Researcher: The target is a dUTP diphosphatase from Bacillota, possibly just one domain of it: MRKFEKISFDQFKKDIIDDEMVYNNLEIPKRSTKNSAGYDFRSPISLTVKPGECVKIPTGIKVEMNSDEVLMLYVRSSMGFKYNVRMCNQTGIIDSDYYNNSTNEGHIFIKIQNEGNEEFIVSEGDKICQGIFINFLTVDLEEEIENERVSGIGSTN

The starting design is a 66-residue minibinder: GYVRLTYRGLPVYRMPPDPDSGDHMYILRYEGFAYAVIAPPEDSDEAVMARVYEQARAEARRRAAR

Predicted complex (target, then binder):
């Protein structure tokens, strides 16, 4: 199964805002055109990112996918070209076992950095990144991995 | 979790501190839209709530002028 879902409202309250209207307004990621590879994530909130600032933005979204797939997150081209905005890790890597983890339900966050000289304004509902599903390969003769993800970001150390 | 605060009769939600920066996100809904400000833990709640409220009012005026 490969699909985007909103996180539960219980998780939304914990991570974003205890307000059903804001939750109900959030859209799941969609492609802009039939031939686009990227699914556009929208911000559930309005905020301003000052020059030099790094900001972690909640998406309100979780993703289910097959174990041989990864969701790669990128800034949109307009953010980079017009505003010099980057994703802090250059790309986001969302593993299939992040979905419904016990810490944050698989809630996807992005962290952006404004390397420009002007304020970068995000309005509620604006597209803030795009995700592309990719099949990935592993090395041959790999030792069996028995660790399982049980929590969110940084849990595989 | 989050802390529910009030500013000028509106609920304002101070979210838990970011584990890396220690900063809080403060969020309110104003005239149908959610607005957020990020502040370090040394800033007072009252000062940050005033900031997010004024940002929300300014952005709401820009939306109305479009």
């Amino acid at each position: 199964m490969r699909k985007f879902e909103k996180i539960s409202f219980d998780q939304f309250k914990k991570d974003i805002i205890d307000d059903e209207m804001v939750y109900n307004n959030l859209e799941i990621p969609k492609r802009s055109t039939k031939n686009s590879a990227g699914y556009d994530f929208r911000s559930p909130i309005s905020l301003t990112v000052k020059p030099g600032e790094c900001v972690k933005i909640p998406t309100g979204i979780k993703v289910e996918m097959n174990s041989d797939e990864v969701l790669m997150l990128y800034v949109r081209s307009s953010m980079g070209f017009k505003y010099n905005v980057r994703m802090c890790n250059q790309t986001g890597i969302i593993d299939s076992d992040y979905y419904n983890n016990s810490t944050n339900e698989g809630h996807i966050f992005i962290k952006i950095q404004n390397e420009g000289n002007e304020e970068f304004i995000v309005s509620e509902g604006d597209k803030i990144c795009q995700g592309i599903f990719i099949n990935f390969l592993t090395v041959d003769l790999e030792e069996e991995i028995e660790n399982e993800r049980v929590s969110g970001i940084g849990s595989t150390n | 979790g989050y802390v529910r605060l009030t500013y000028r009769g509106l609920p304002v939600y101070r979210m838990p501190p970011d584990p890396d920066s220690g900063d809080h996100m403060y969020i309110l809904r104003y005239e149908g839209f959610a607005y957020a400000v990020i502040a370090p833990p040394e800033d007072s709640d009252e000062a940050v709530m005033a900031r997010v409220y004024e940002q929300a009012r300014a952005e709401a005026r820009r939306r109305a002028a479009r």

How does it sit?

Modeller: Every structure and binding change here is a computed prediction, with nothing observed experimentally. The binder's fourth strand pairs with a target strand, with A34 and A36 making backbone hydrogen bonds to the target's S46. Its other strands and nearby loops cover the target's stretch from K13 to V22, which includes the nonpolar I16 and I17 and the acidic D18 and D19. This design is our first incumbent, the best so far, against which a swap is judged.

Researcher: What's R4N, in the binder's first strand, likely to do to binding?

Modeller: Likely diminish it greatly. R4 forms a salt bridge with the target's D18, while the shorter, neutral asparagine finds no lasting partner. The binder's Y2 also loses its packing against D18, and contacts with the target's V22 and S46 slip. The charge pair probably steadies more than its own corner.

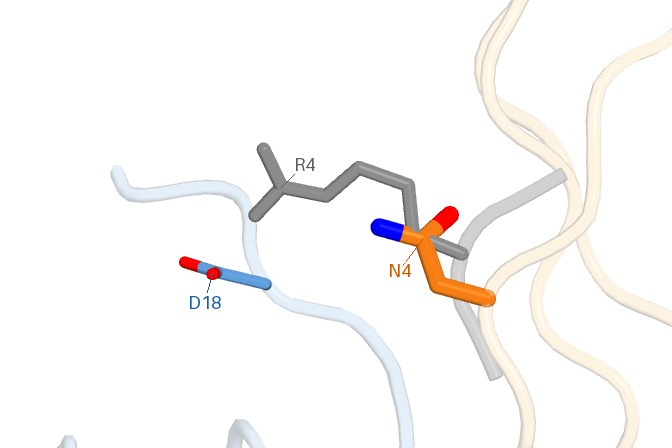
R4N beside the target's D18, with the old side chain gray, the new one orange and target residues blue. Throughout, dashed lines are the polar contacts of just the one model drawn; the text goes by what most predictions agree on, which may be fewer bonds.

Researcher: Say we engineer A34V into the fourth strand. Predicted gain, loss, or no real change?

Modeller: A predicted loss. Valine keeps alanine's backbone hydrogen bonds and its contacts with the target's V22 and I45, and also touches E124. But the binder's F33 comes away from E124, and its R29 from the target's M21. The branched side chain may be nudging its neighbours aside.

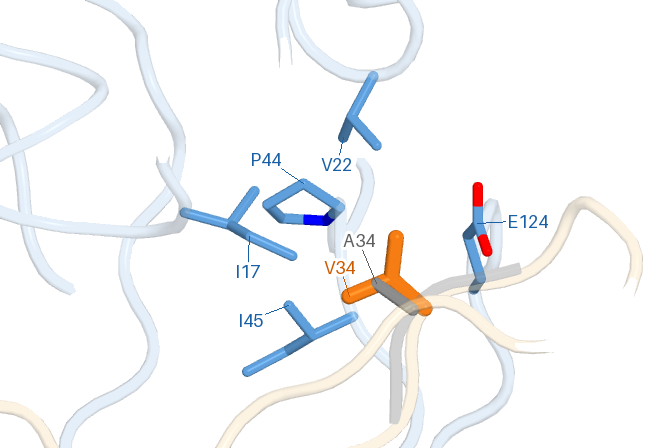
A34V with the target's I17, V22, P44, I45 and E124.

Researcher: Does Y2R, in the loop at the binder's start, bring stronger predicted binding than the incumbent's?

Modeller: No, predicted binding weakens sharply. Y2 lies against the target's K13 and D18 and hydrogen bonds to D18. With arginine the complex cannot be placed reliably, so there are no new contacts to read. A positive charge might suit D18, but could be unwelcome beside K13.

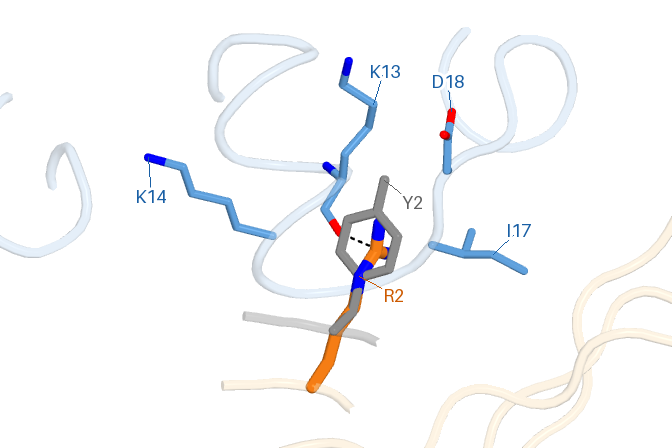
Y2R with the target's K13, K14, I17 and D18.

Researcher: What's L28F, in the third strand, likely to do?

Modeller: Likely weaken binding a great deal. Leucine and phenylalanine both only graze the target's I17, so the contacts don't explain it. The larger ring may disturb the binder's own packing.

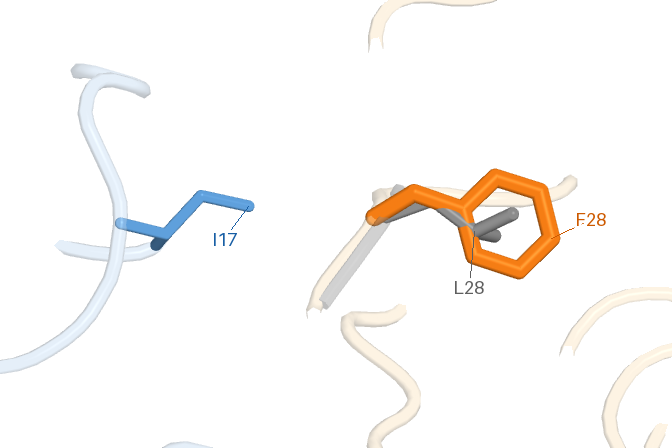
L28F near the target's I17.

Researcher: Suppose we put in Y2Q. What change in binding is expected?

Modeller: A large loss is expected. Glutamine hydrogen bonds to the backbone of the target's K13 but gives up tyrosine's packing and its bond to D18. The binder's Y13 also loses its bond to that aspartate's backbone, and its M15 leaves the target's I16. A new salt bridge from the binder's D20 to the target's K111 apparently cannot compensate.

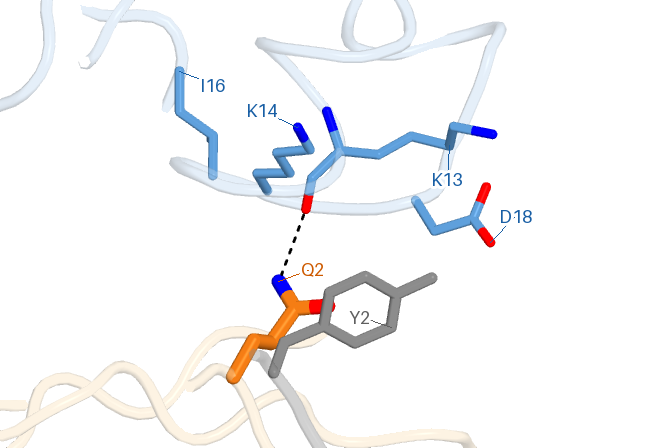
Y2Q with the target's K13, K14, I16 and D18.

Researcher: Does M15W, in the loop after the second strand, improve predicted binding?

Modeller: No, it comes out far weaker. M15 rests on the target's D15 and I16, and the tryptophan design has no dependable placement. Perhaps a flexible methionine fits this surface where a broad, rigid ring cannot.

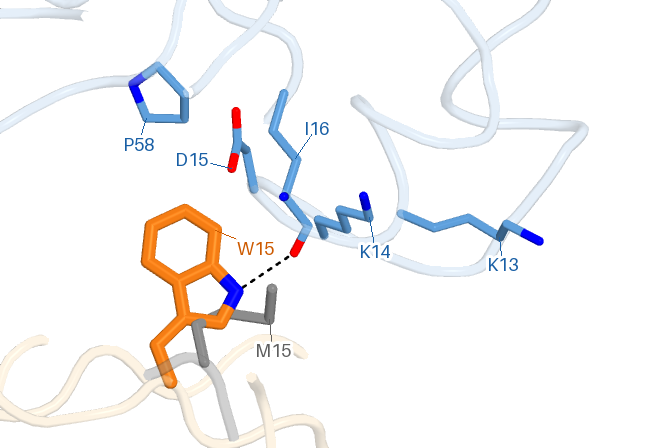
M15W with the target's K13, K14, D15, I16 and P58.

Researcher: What's E59N, on the binder's helix, likely to do?

Modeller: Likely diminish binding. E59 has no persistent target contact in this design, and asparagine just brushes the target's S123. That leaves the drop unexplained, though asparagine is generally a poorer helix former than glutamate.

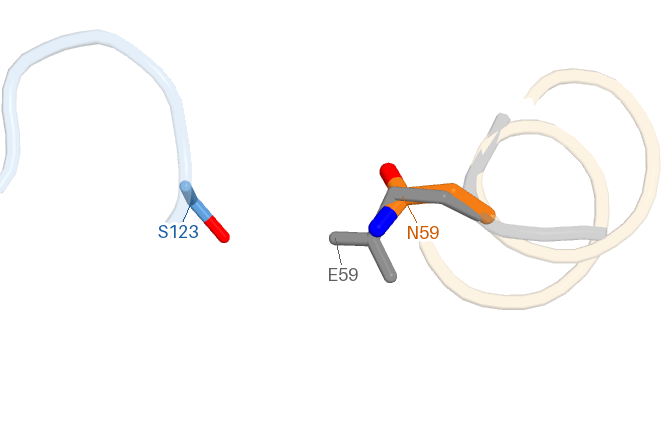
E59N near the target's S123.

Researcher: Say we try Y2W. Gain, loss, or no real change in the prediction?

Modeller: A large predicted loss. Tyrosine's contacts with the target's K13 and D18 give way to an uncertain binding arrangement. Since arginine and glutamine fare badly too, I infer that the site favors tyrosine's particular pairing of ring size and hydroxyl.

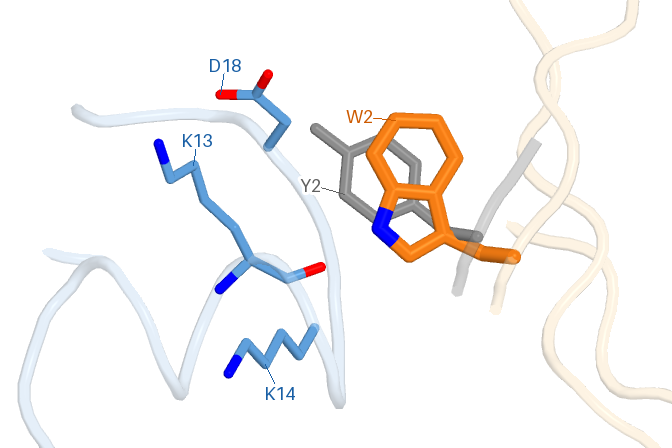
Y2W with the target's K13, K14 and D18.

Researcher: Does R29L, in the third strand, strengthen modelled binding?

Modeller: No, modelled binding falls steeply. R29 lies along the target's D19, M21 and V22 and forms a salt bridge with D19. Leucine yields no trustworthy pose. It could offer nonpolar surface, but lacks arginine's reach and charge, which probably matter here.

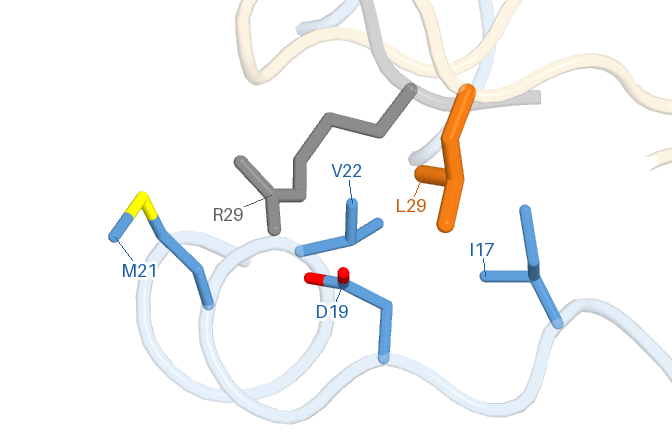
R29L with the target's I17, D19, M21 and V22.

Researcher: What's I27T, in the same strand, likely to do?

Modeller: Likely enhance binding. Isoleucine makes only nonpolar contact with the target's I16 and I17. Threonine still touches I17 and adds a hydrogen bond to the backbone of I16. The binder's M25 now meets the target's P58, and its A36 meets I45. A smaller branched residue with a hydroxyl seems to satisfy the backbone while letting its neighbours settle closer. This design becomes the incumbent.

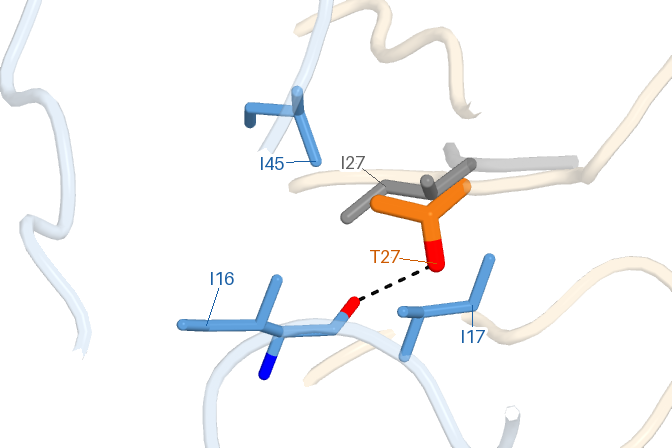
I27T with the target's I16, I17 and I45.

Researcher: Say we add Y35Q in the fourth strand. Which way does predicted binding go?

Modeller: A predicted gain. Tyrosine simply leans on the target's S46, whereas glutamine also hydrogen bonds to its backbone. The binder's helix gains contacts too, E59 with the target's S46 and S123, and R62 with I121. The binder's M25 loses the target's I45, and A34 loses a bond to S46, though the strands stay paired. Removing the ring may give the helix room to approach. The incumbent now carries I27T and Y35Q.

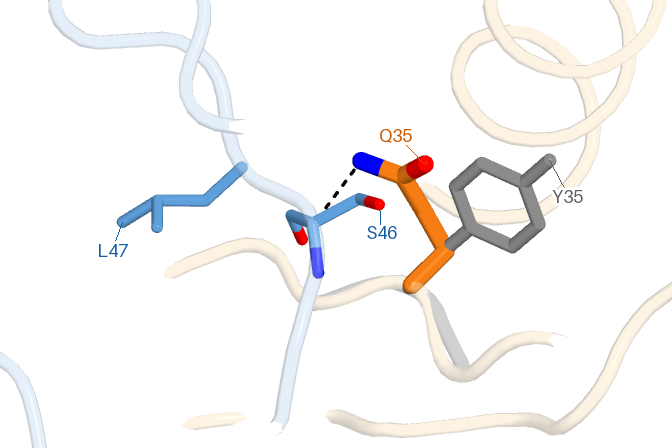
Y35Q with the target's S46 and L47.

Researcher: Does Y13V, in the second strand, beat that incumbent in predicted binding?

Modeller: No, predicted binding weakens. Y13 covers the target's I17 and D18 and hydrogen bonds to the D18 backbone, while valine holds no stable contact. The binder's Y2 also shifts from the target's K13 and D18 to K14. The two tyrosines appear to support each other.

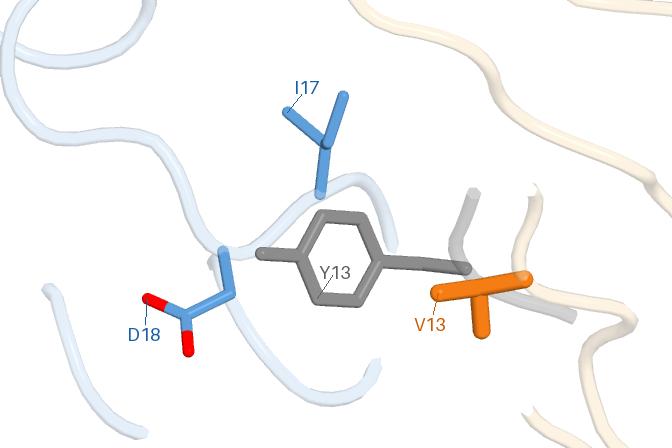
Y13V with the target's I17 and D18.

Researcher: What's R66N, at the binder's very end, likely to do?

Modeller: Likely nothing much. Arginine hydrogen bonds to the target's S123, and asparagine lets go of it. A bond from a mobile chain end is probably worth little. The incumbent stays.

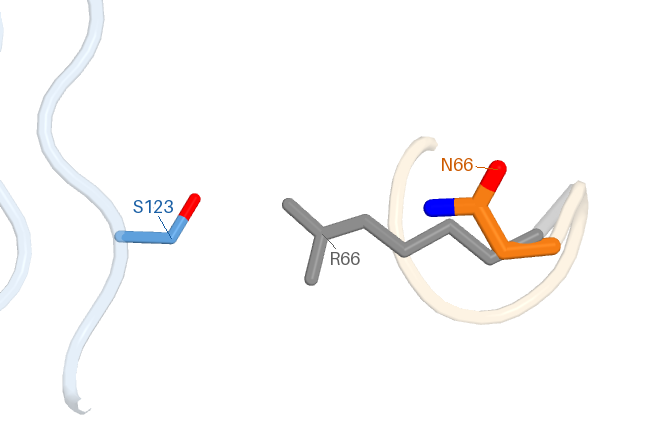
R66N near the target's S123.

Researcher: Suppose F33R goes into the fourth strand. Expected gain, loss, or neither?

Modeller: No real change is expected. Arginine rests against the target's E124 as phenylalanine does, without forming a salt bridge. The binder's M25 and A34 recover their lost contacts with the target's I45 and S46, while its I38 leaves V55. These shifts may cancel, and the swap isn't kept.

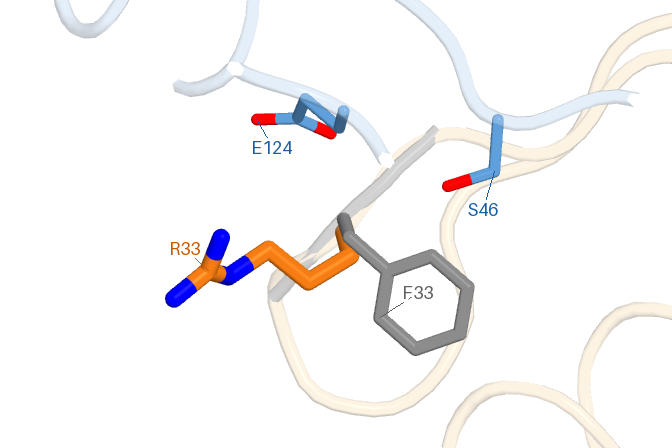
F33R with the target's S46 and E124.

Researcher: Does A36R, further along that strand, give stronger predicted binding?

Modeller: No, it is predicted to be much weaker. Arginine keeps alanine's contact with the target's I45 and its pairing with S46, and adds hydrogen bonds to the backbone of D15 and I16. However, the binder's M25 loses the target's I16 and P58, and its R29 trades M21 for I17. Crowding a bulky charge into this spot seems to cost more than the new bonds return.

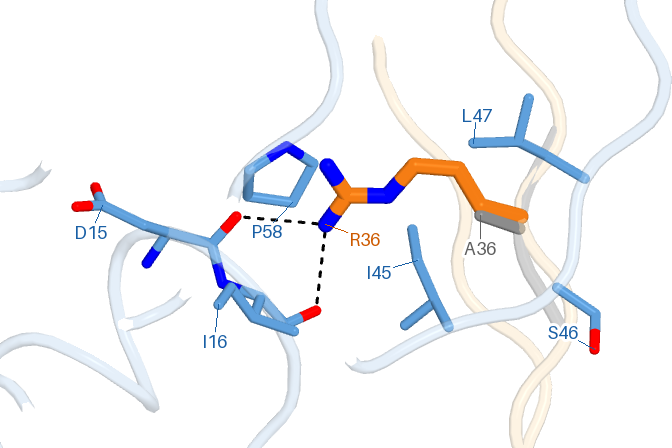
A36R with the target's D15, I16, I45, S46, L47 and P58.

Researcher: What's L28K likely to do?

Modeller: Likely diminish binding severely. Leucine hardly meets the target's I17, yet with lysine the binder's position becomes uncertain. Target contacts explain little here. Taken with the phenylalanine result, this suggests that leucine supports the binder's own fold.

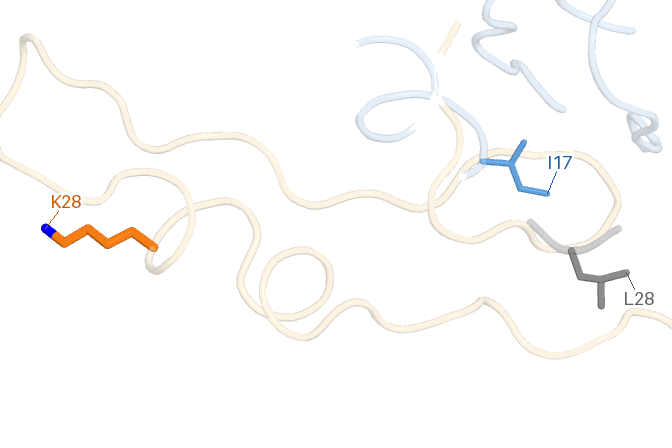
L28K near the target's I17, with the variant laid onto the earlier design's pose.

Researcher: Say we make A34V again, now alongside I27T and Y35Q. What's the prediction?

Modeller: No real change in predicted binding. Valine retains the backbone bonds and the contacts with the target's V22 and I45, and adds I17. Meanwhile the binder's M25 loses the target's I16, and its R29 loses M21. The earlier penalty seems to depend on the surroundings, but valine offers no advantage in either design, so alanine stays.

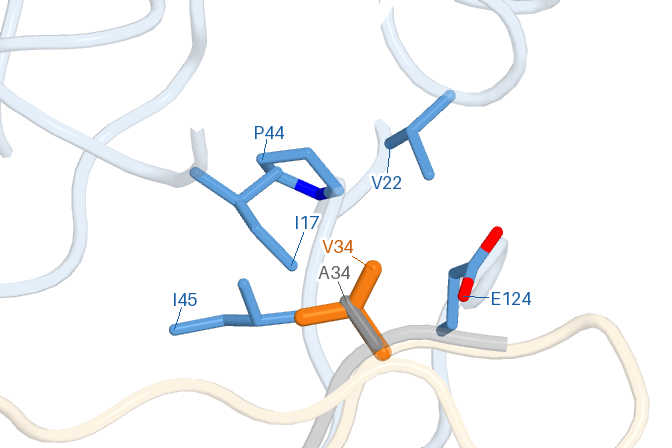
A34V in the updated design, with the target's I17, V22, P44, I45 and E124.

Researcher: Does F33K bring stronger predicted binding than the incumbent's?

Modeller: No, predicted binding about matches it. Lysine takes over the ring's contact with the target's E124, with no salt bridge. The binder's M25, A34 and I38 shift as they do with arginine, and its R66 releases the target's S123. The position seems to accept long side chains without rewarding positive charge. F33 stays.

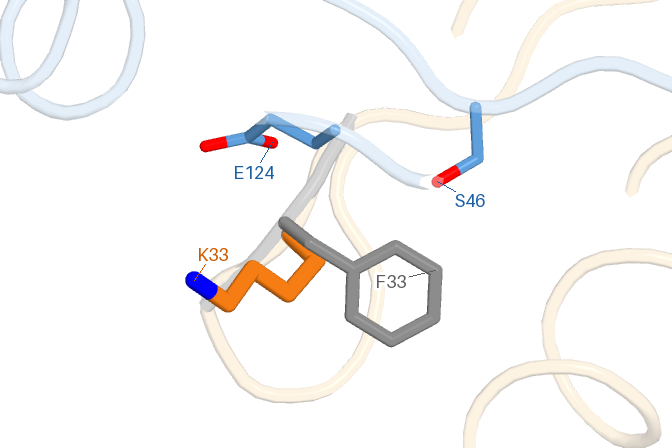
F33K with the target's S46 and E124.

Researcher: Which design is best overall?

Modeller: The one with I27T and Y35Q, which has a confidently modelled interface and is predicted to bind far better than the start: GYVRLTYRGLPVYRMPPDPDSGDHMYTLRYEGFAQAVIAPPEDSDEAVMARVYEQARAEARRRAAR

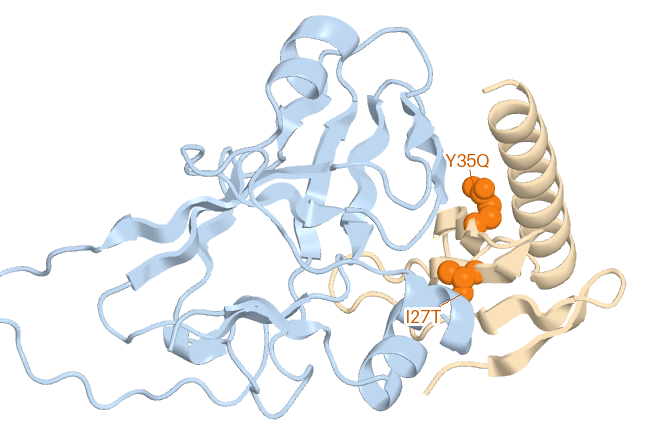
The whole final complex, target pale blue and binder pale orange, with the side chains that differ from the start as orange spheres.

Researcher: So what does this target want from a binder?

Modeller: The predictions favor a strand paired with the target's S46, with small residues at binder positions 34 and 36 against I45. They also favor modest polar side chains that reach the target's backbone, threonine at 27 for I16 and glutamine at 35 for S46.

Around the target's K13 to V22, they favor tyrosines at binder positions 2 and 13, methionine at 15, and arginines at 4 and 29, which form salt bridges to D18 and D19 in the starting design. The R4 bridge is not evident in the final model, so its role there is less certain. Binder positions 33 and 66 look tolerant, while L28 and E59 are best kept, even though their contacts don't explain why.

The predictions argue against shortening the side chains at 4, 13 and 29, replacing Y2, or adding bulk at 15 and 36. A new hydrogen bond appears to help only when the surrounding fit largely survives.